# Mutating a minibinder against a cytochrome c domain-containing protein

The target is a cytochrome c domain-containing protein from environmental samples, possibly just one domain of it.

Target sequence: MDLKRIQLLFLPFLALGAEDFMSNYEYGQMLYNNPRGISCAKCHGEKGEGKFIGQYYKKDKKLKKIVLQEIHGARINDKTLKQIQDSVSKTHDVMPTYSLTDEETKAIYEYLQKIKNKS

Starting binder sequence: QEYKEKIKELLESEDDSEEKAKILFKLLLEAYRKAQMDGDFDEADELAKIVLERFPNSKYYPFIKMLIDDN

Modelled complex:
Amino acid sequence: MDLKRIQLLFLPFLALGAEDFMSNYEYGQMLYNNPRGISCAKCHGEKGEGKFIGQYYKKDKKLKKIVLQEIHGARINDKTLKQIQDSVSKTHDVMPTYSLTDEETKAIYEYLQKIKNKS
Amino acid sequence: QEYKEKIKELLESEDDSEEKAKILFKLLLEAYRKAQMDGDFDEADELAKIVLERFPNSKYYPFIKMLIDDN
């Protein structure tokens, strides 16, 4: 085996360590966008900053008229790991319950810490 | 699969109550969970559009619309 072939094989192996760090970030990003359910970003924004979801008209019996109700996804990039863990496992009126492990939820949390200040 | 069949069954009745809209929304969430795993959204999107047409004043309307718009 000549030295050129050894060096070519060596170059791919040297890159593997850097890919492991990028995999953690990409893993959290992938789970945030596809947590085996409705994407977190659909309601909470691309960086967990919160998001206007939509509106509906509701009858207000006291005012005897129809009023507009706005719906927002909460900001979650300022939450603790425990707050996120509790929220993804609870039953909510609208927010889905997720089947995420503690490790997966931690990956989402760590992704949000890294992305919340990027422009 | 099972969730899409339940949605179709509930849509056969003419009950337009908010309680039914909530049940349909929860079933749609499960249908979309499966669609994300399968990579096939066509039937889930079709059913969601029918639910939107039937329940235009529901508080679940914007969430169902969001399921369609971002696929």

All structures and binding effects here are computed estimates, and none has been tested experimentally.

## Step 1. Positions 59 and 62

With the starting binder as the reference, what happens if we mutate lysine 59 to proline and proline 62 to phenylalanine?

Prediction: The modelled interaction gets weaker, so neither mutation is kept. Both new side chains touch more of the target, including its Ile71, but loop position 59 gives up a salt bridge to target Asp93. The binder also shifts, and its Lys26 loses hydrogen bonds to the backbone of target His92 and Asp93. Extra packing apparently cannot repay these polar losses.

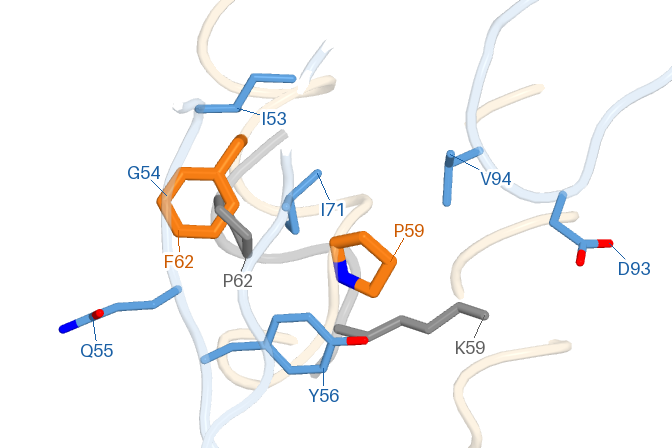
Lysine 59 to proline and proline 62 to phenylalanine, with old side chains gray, new ones orange, and target residues including Tyr56, Ile71 and Asp93 blue. Throughout, dashed lines are the polar contacts of just the one model drawn; the text follows the consensus of the predictions, so the two can differ.

## Step 2. Positions 25 and 71

What about phenylalanine 25 to valine with asparagine 71 to aspartate?

Prediction: Predicted affinity falls sharply. In the reference, Phe25 in helix 2 rests on target Val94, while the binder's terminal Asn71 only grazes target Lys42. Valine may be too short to replace the ring, but the variant cannot be placed reliably, so its contacts are unknown.

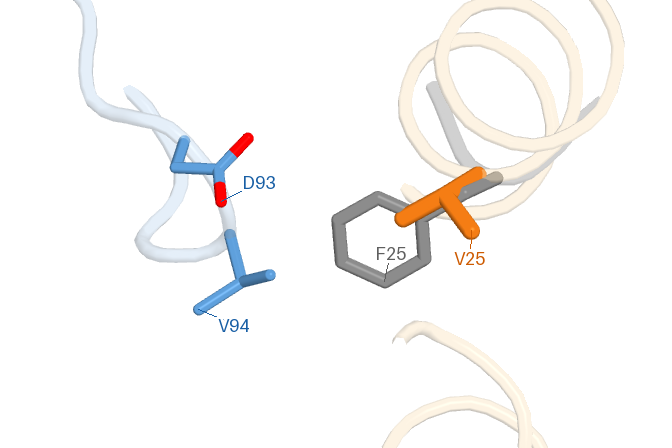
Phenylalanine 25 to valine, beside target Asp93 and Val94.

## Step 3. Positions 29 and 59

How does the binder respond to leucine 29 to proline and lysine 59 to leucine?

Prediction: It is predicted to bind far worse, and no dependable complex emerges. Binder Leu29 normally lies against target Ile38 and Pro96. Proline there probably distorts helix 2, and leucine at 59 has no charge to pair with target Asp93. Either could be responsible.

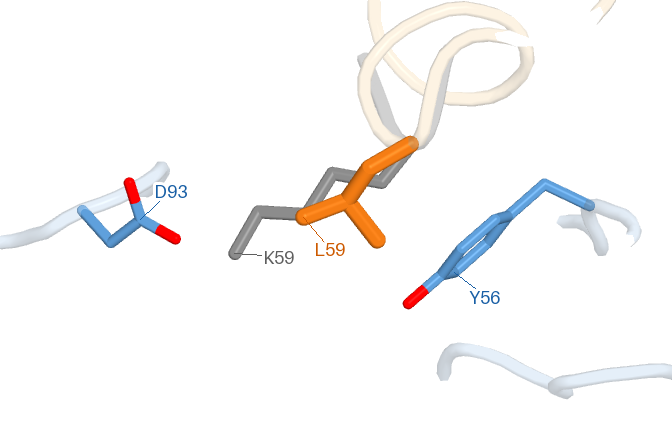
Lysine 59 to leucine, overlaid on the reference pose near target Tyr56 and Asp93.

## Step 4. Positions 22 and 70

What follows from lysine 22 to phenylalanine and aspartate 70 to alanine?

Prediction: Computed binding goes down steeply, leaving the binder's placement uncertain. Phenylalanine cannot reproduce the salt bridge from binder Lys22 to target Asp93, and alanine removes a negative charge from helix 4 beside target Lys42. Poorer charge pairing is a plausible cause.

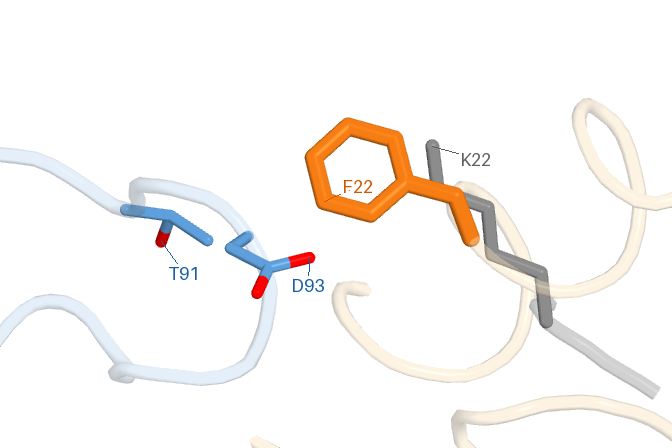
Lysine 22 to phenylalanine, near target Thr91 and Asp93.

## Step 5. Positions 62 and 67

What would you expect from proline 62 to tyrosine and leucine 67 to valine?

Prediction: The modelled interaction gets much weaker. In the reference, these helix 4 residues touch target Gly54 and Ile38, respectively. Tyrosine might crowd the first site and valine fall short of the second, though there is no trustworthy bound structure to check.

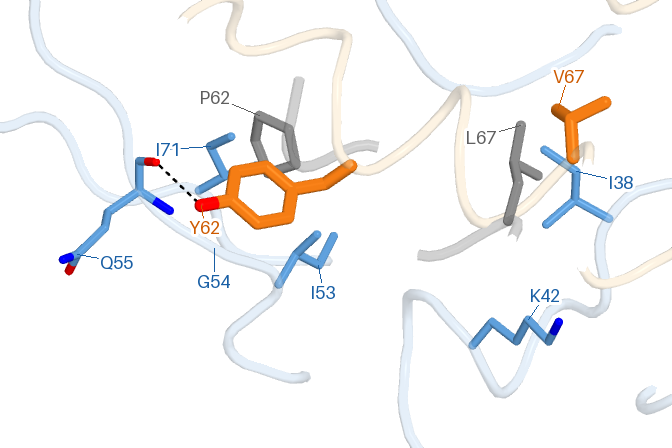
Proline 62 to tyrosine and leucine 67 to valine, with target Ile38, Ile53 and Gly54.

## Step 6. Positions 1 and 25

Which way do glutamine 1 to asparagine and phenylalanine 25 to tyrosine take us?

Prediction: Predicted affinity rises, and this variant becomes the reference. Binder Tyr25 keeps the ring against target Val94 and adds a hydrogen bond to that residue's backbone, although binder Gln36 loses one to target Ile38. Position 1 has no lasting target contact before or after, so the new hydroxyl is the likelier explanation, but it is not tested alone.

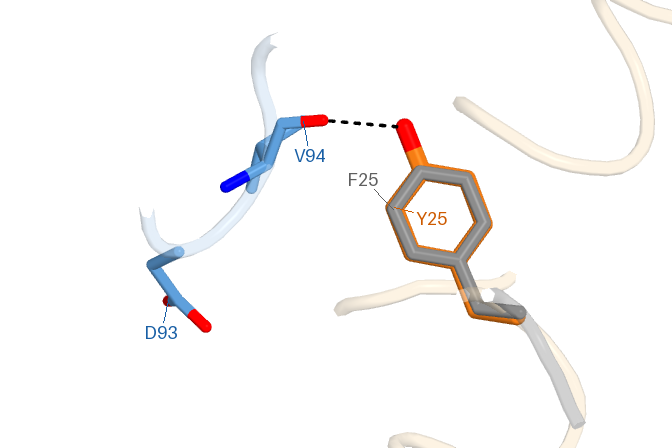
Phenylalanine 25 to tyrosine, beside target Asp93 and Val94.

## Step 7. Positions 29 and 70

What if we now change leucine 29 to isoleucine and aspartate 70 to glutamine?

Prediction: Computed binding goes up, and both mutations join the reference. Binder Ile29 still touches target Pro96 but no longer Ile38. Binder Gln70 trades a salt bridge with target Lys42 for hydrogen bonds to the backbone of target Gly37 and Ser39, and lies against Ile38 and Lys42. An amide can both donate and accept hydrogen bonds, which may suit this loop.

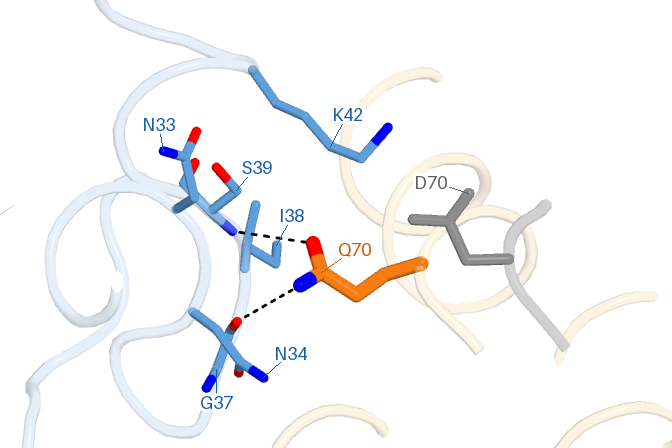
Aspartate 70 to glutamine, with the old binder overlaid on the new pose near target Gly37, Ile38, Ser39 and Lys42.

## Step 8. Positions 9 and 36

How do glutamate 9 to alanine and glutamine 36 to arginine fare?

Prediction: The modelled interaction gets stronger, and both are carried into the reference. Position 9 in helix 1 has no steady hold on the target in either form. Where binder Gln36 only brushes the target's own Arg36, the longer arginine lies against it and hydrogen-bonds to its backbone, so reach may matter more than their like charges. Binder Gln70 also exchanges its bond to target Ser39 for one to the Ile38 backbone.

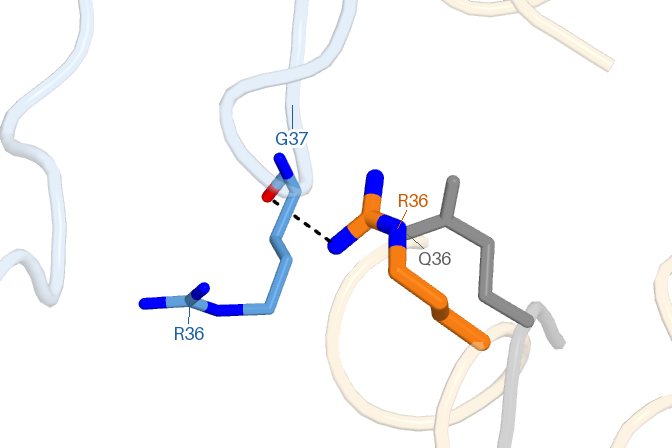
Glutamine 36 to arginine, beside target Arg36 and Gly37.

## Step 9. Positions 63 and 70

What comes of phenylalanine 63 to methionine and glutamine 70 to leucine?

Prediction: Predicted affinity falls a long way. Binder Met63 still meets target Ile53, Ile71 and Val94 but misses Cys43, which the ring reaches. Leucine cannot make glutamine's hydrogen bond to the target Ile38 backbone. Binder Lys22 and Lys26 also lose their links to target His92 and Asp93, suggesting that the disturbance spreads across the interface.

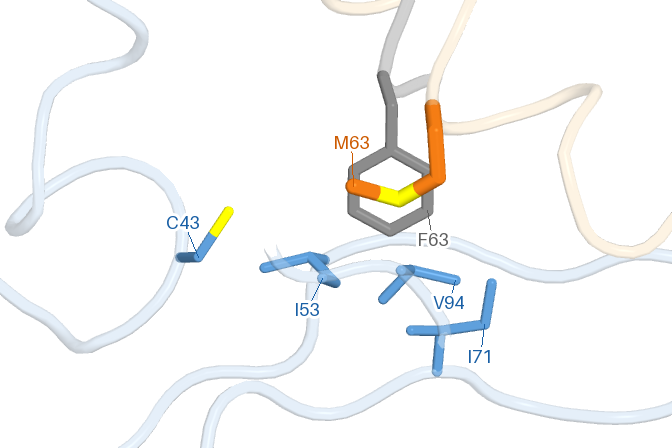
Phenylalanine 63 to methionine, among target Cys43, Ile53, Ile71 and Val94.

## Step 10. Positions 33 and 36

And arginine 33 to lysine together with arginine 36 to glutamine?

Prediction: This variant is predicted to bind worse. Binder Lys33 preserves the hydrogen bond to the target Thr97 backbone, whereas Gln36 touches target Arg36 without bonding to its backbone. That agrees with step 8 and suggests the bond is useful.

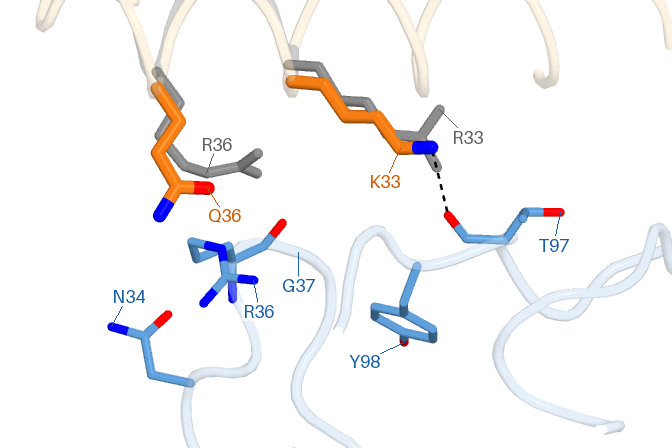
Arginine 33 to lysine and arginine 36 to glutamine, near target Arg36 and Thr97.

## Step 11. Positions 60 and 67

Where do tyrosine 60 to isoleucine and leucine 67 to isoleucine lead?

Prediction: Computed binding drops heavily. Binder Tyr60 hydrogen-bonds to target Asp93 and nestles against Asp93 and Val94, while Ile60 makes no sustained contact. Binder Lys22 and Lys26 let go of the same loop. Position 67 still touches target Ile38, so suspicion falls mainly on losing the tyrosine.

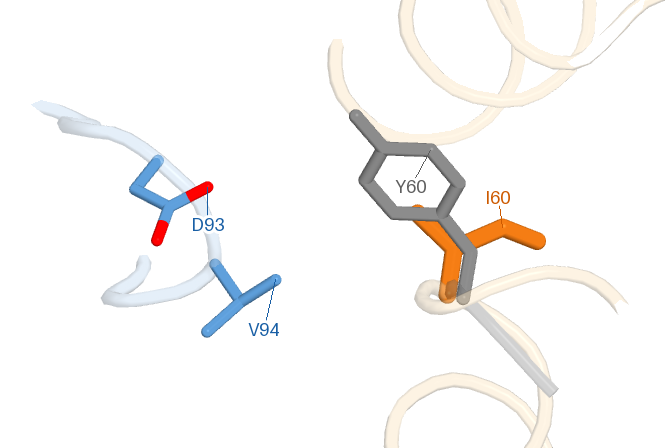
Tyrosine 60 to isoleucine, beside target Asp93 and Val94.

## Step 12. Positions 36 and 70

What is the effect of arginine 36 to glutamine paired with glutamine 70 to tyrosine?

Prediction: The modelled interaction becomes far weaker. Binder Gln36 disengages from target Arg36. Binder Tyr70 hydrogen-bonds to target Asn34 and the Gly37 backbone in place of the Ile38 backbone. These new bonds apparently do not compensate, though the contacts leave the size of the drop unexplained.

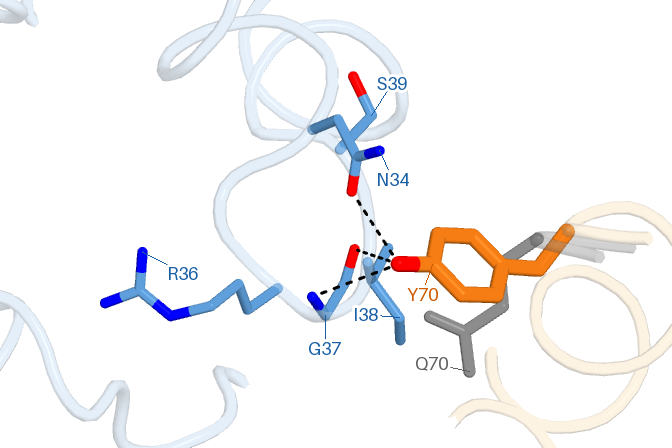
Glutamine 70 to tyrosine, near target Asn34, Gly37 and Ile38.

## Step 13. Positions 25 and 58

How about tyrosine 25 to isoleucine and serine 58 to valine?

Prediction: There is a large fall in predicted affinity, with no convincing bound arrangement. Isoleucine lacks both the ring and the hydroxyl that binder Tyr25 presents to target Val94. Binder Ser58 has no regular target partner, although valine could alter the loop it occupies.

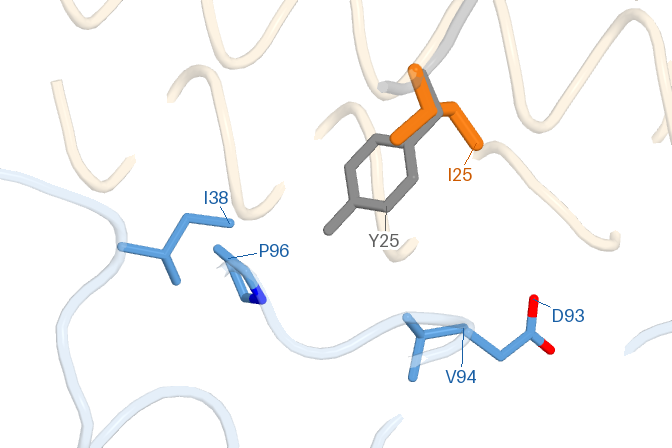
Tyrosine 25 to isoleucine, overlaid on the reference pose near target Ile38, Val94 and Pro96.

## Step 14. Positions 29 and 33

What do isoleucine 29 to leucine and arginine 33 to isoleucine do?

Prediction: Computed binding stays about level, and the reference is retained. Either side chain at 29 touches target Pro96. Binder Ile33 loses the hydrogen bond to the target Thr97 backbone, which therefore looks dispensable, unless the two mutations offset each other.

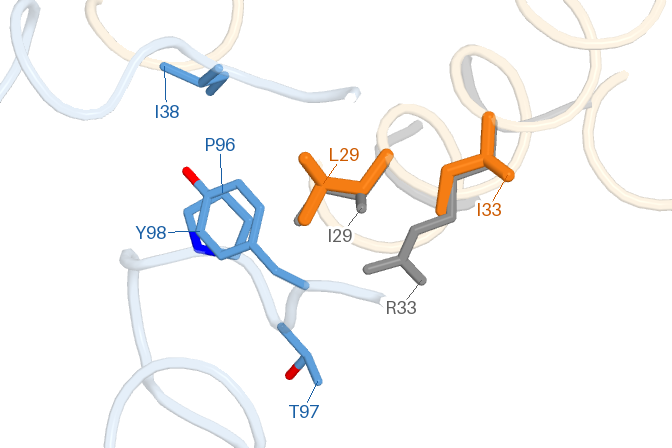
Isoleucine 29 to leucine and arginine 33 to isoleucine, near target Pro96 and Thr97.

## Step 15. Positions 25 and 63

What happens with tyrosine 25 to serine and phenylalanine 63 to leucine?

Prediction: The design is predicted to bind much worse, and its position on the target is unresolved. Both reference rings touch target Val94, with binder Phe63 also reaching target Cys43, Ile53 and Ile71. Smaller side chains probably leave this nonpolar surface poorly covered.

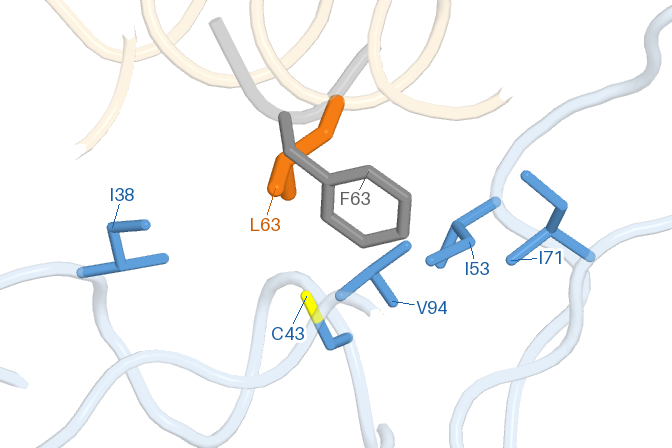
Phenylalanine 63 to leucine, among target Cys43, Ile53, Ile71 and Val94.

## Step 16. Positions 36 and 66

How would you judge arginine 36 to lysine with methionine 66 to proline?

Prediction: The modelled interaction weakens greatly. Binder Lys36 bonds to target Asn34 and Gly37 instead of Arg36. Binder Met66 lies across target Ile38, Lys42 and Cys43, but proline only skims the first two and may bend helix 4. That would fit with nearby binder Gln70 losing its bond to the target Ile38 backbone.

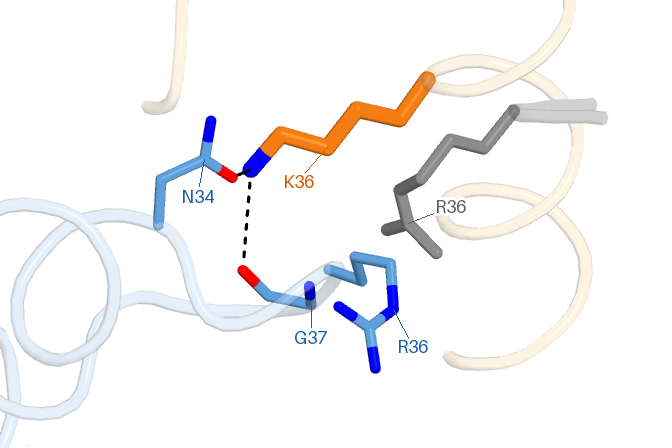
Arginine 36 to lysine, near target Asn34, Arg36 and Gly37.

## Step 17. Positions 57 and 63

What should we expect of asparagine 57 to tyrosine and phenylalanine 63 to histidine?

Prediction: Predicted affinity falls steeply. The binder's new loop tyrosine finds the target's Tyr57, but binder His63 loses target Cys43 and Ile53, keeping only Ile71 and Val94. A smaller, more polar ring seems a poor match for this hydrophobic patch.

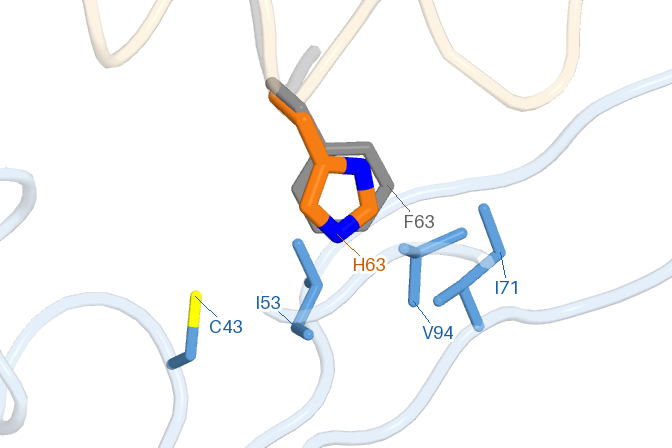
Phenylalanine 63 to histidine, among target Cys43, Ile53, Ile71 and Val94.

## Step 18. Positions 26 and 69

What results from lysine 26 to arginine and aspartate 69 to glutamate?

Prediction: Computed binding is essentially unchanged, and neither mutation is adopted. Binder Arg26 keeps the backbone bond to target His92 but loses the one to Asp93. The longer Glu69 turns a glancing contact with target Lys42 into a salt bridge. These effects may cancel, or both may be small.

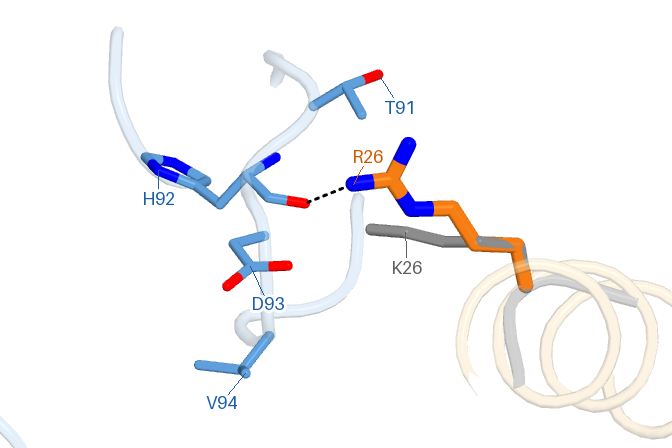
Lysine 26 to arginine, beside target His92 and Asp93.

## What this target wants from a binder

The best design is the one from step 8, predicted to bind far better than the start. It carries glutamine 1 to asparagine, glutamate 9 to alanine, phenylalanine 25 to tyrosine, leucine 29 to isoleucine, glutamine 36 to arginine and aspartate 70 to glutamine.

Final binder sequence: NEYKEKIKALLESEDDSEEKAKILYKLLIEAYRKARMDGDFDEADELAKIVLERFPNSKYYPFIKMLIDQN

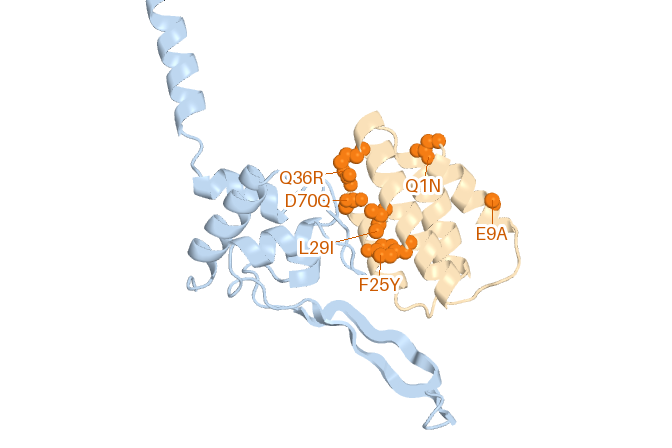
The whole final complex, with the target pale blue, the binder pale orange and side chains that differ from the start as orange spheres.

Because the mutations come in pairs, each position's role is an inference. The predictions favor a hydrophobic centre, with binder Phe63 covering target Cys43, Ile53, Ile71 and Val94, and binder Met66 and Leu67 against target Ile38.

Around it, they favor polar side chains that reach two target loops. Along target His92 to Val94, binder Tyr25 and Tyr60 each supply a ring and a hydrogen bond, Lys22 and Lys59 pair with target Asp93, and binder Lys26 bonds to the backbone. Along target Arg36 to Ile38, the long binder side chains Arg36 and Gln70 also bond to the backbone. Binder positions 33 and 69 appear more tolerant, and 29 takes leucine or isoleucine.

The predictions argue against shrinking the binder's aromatic residues at 25, 60 and 63, placing proline at helical positions 29 or 66, and trading the lysines around target Asp93 for nonpolar packing.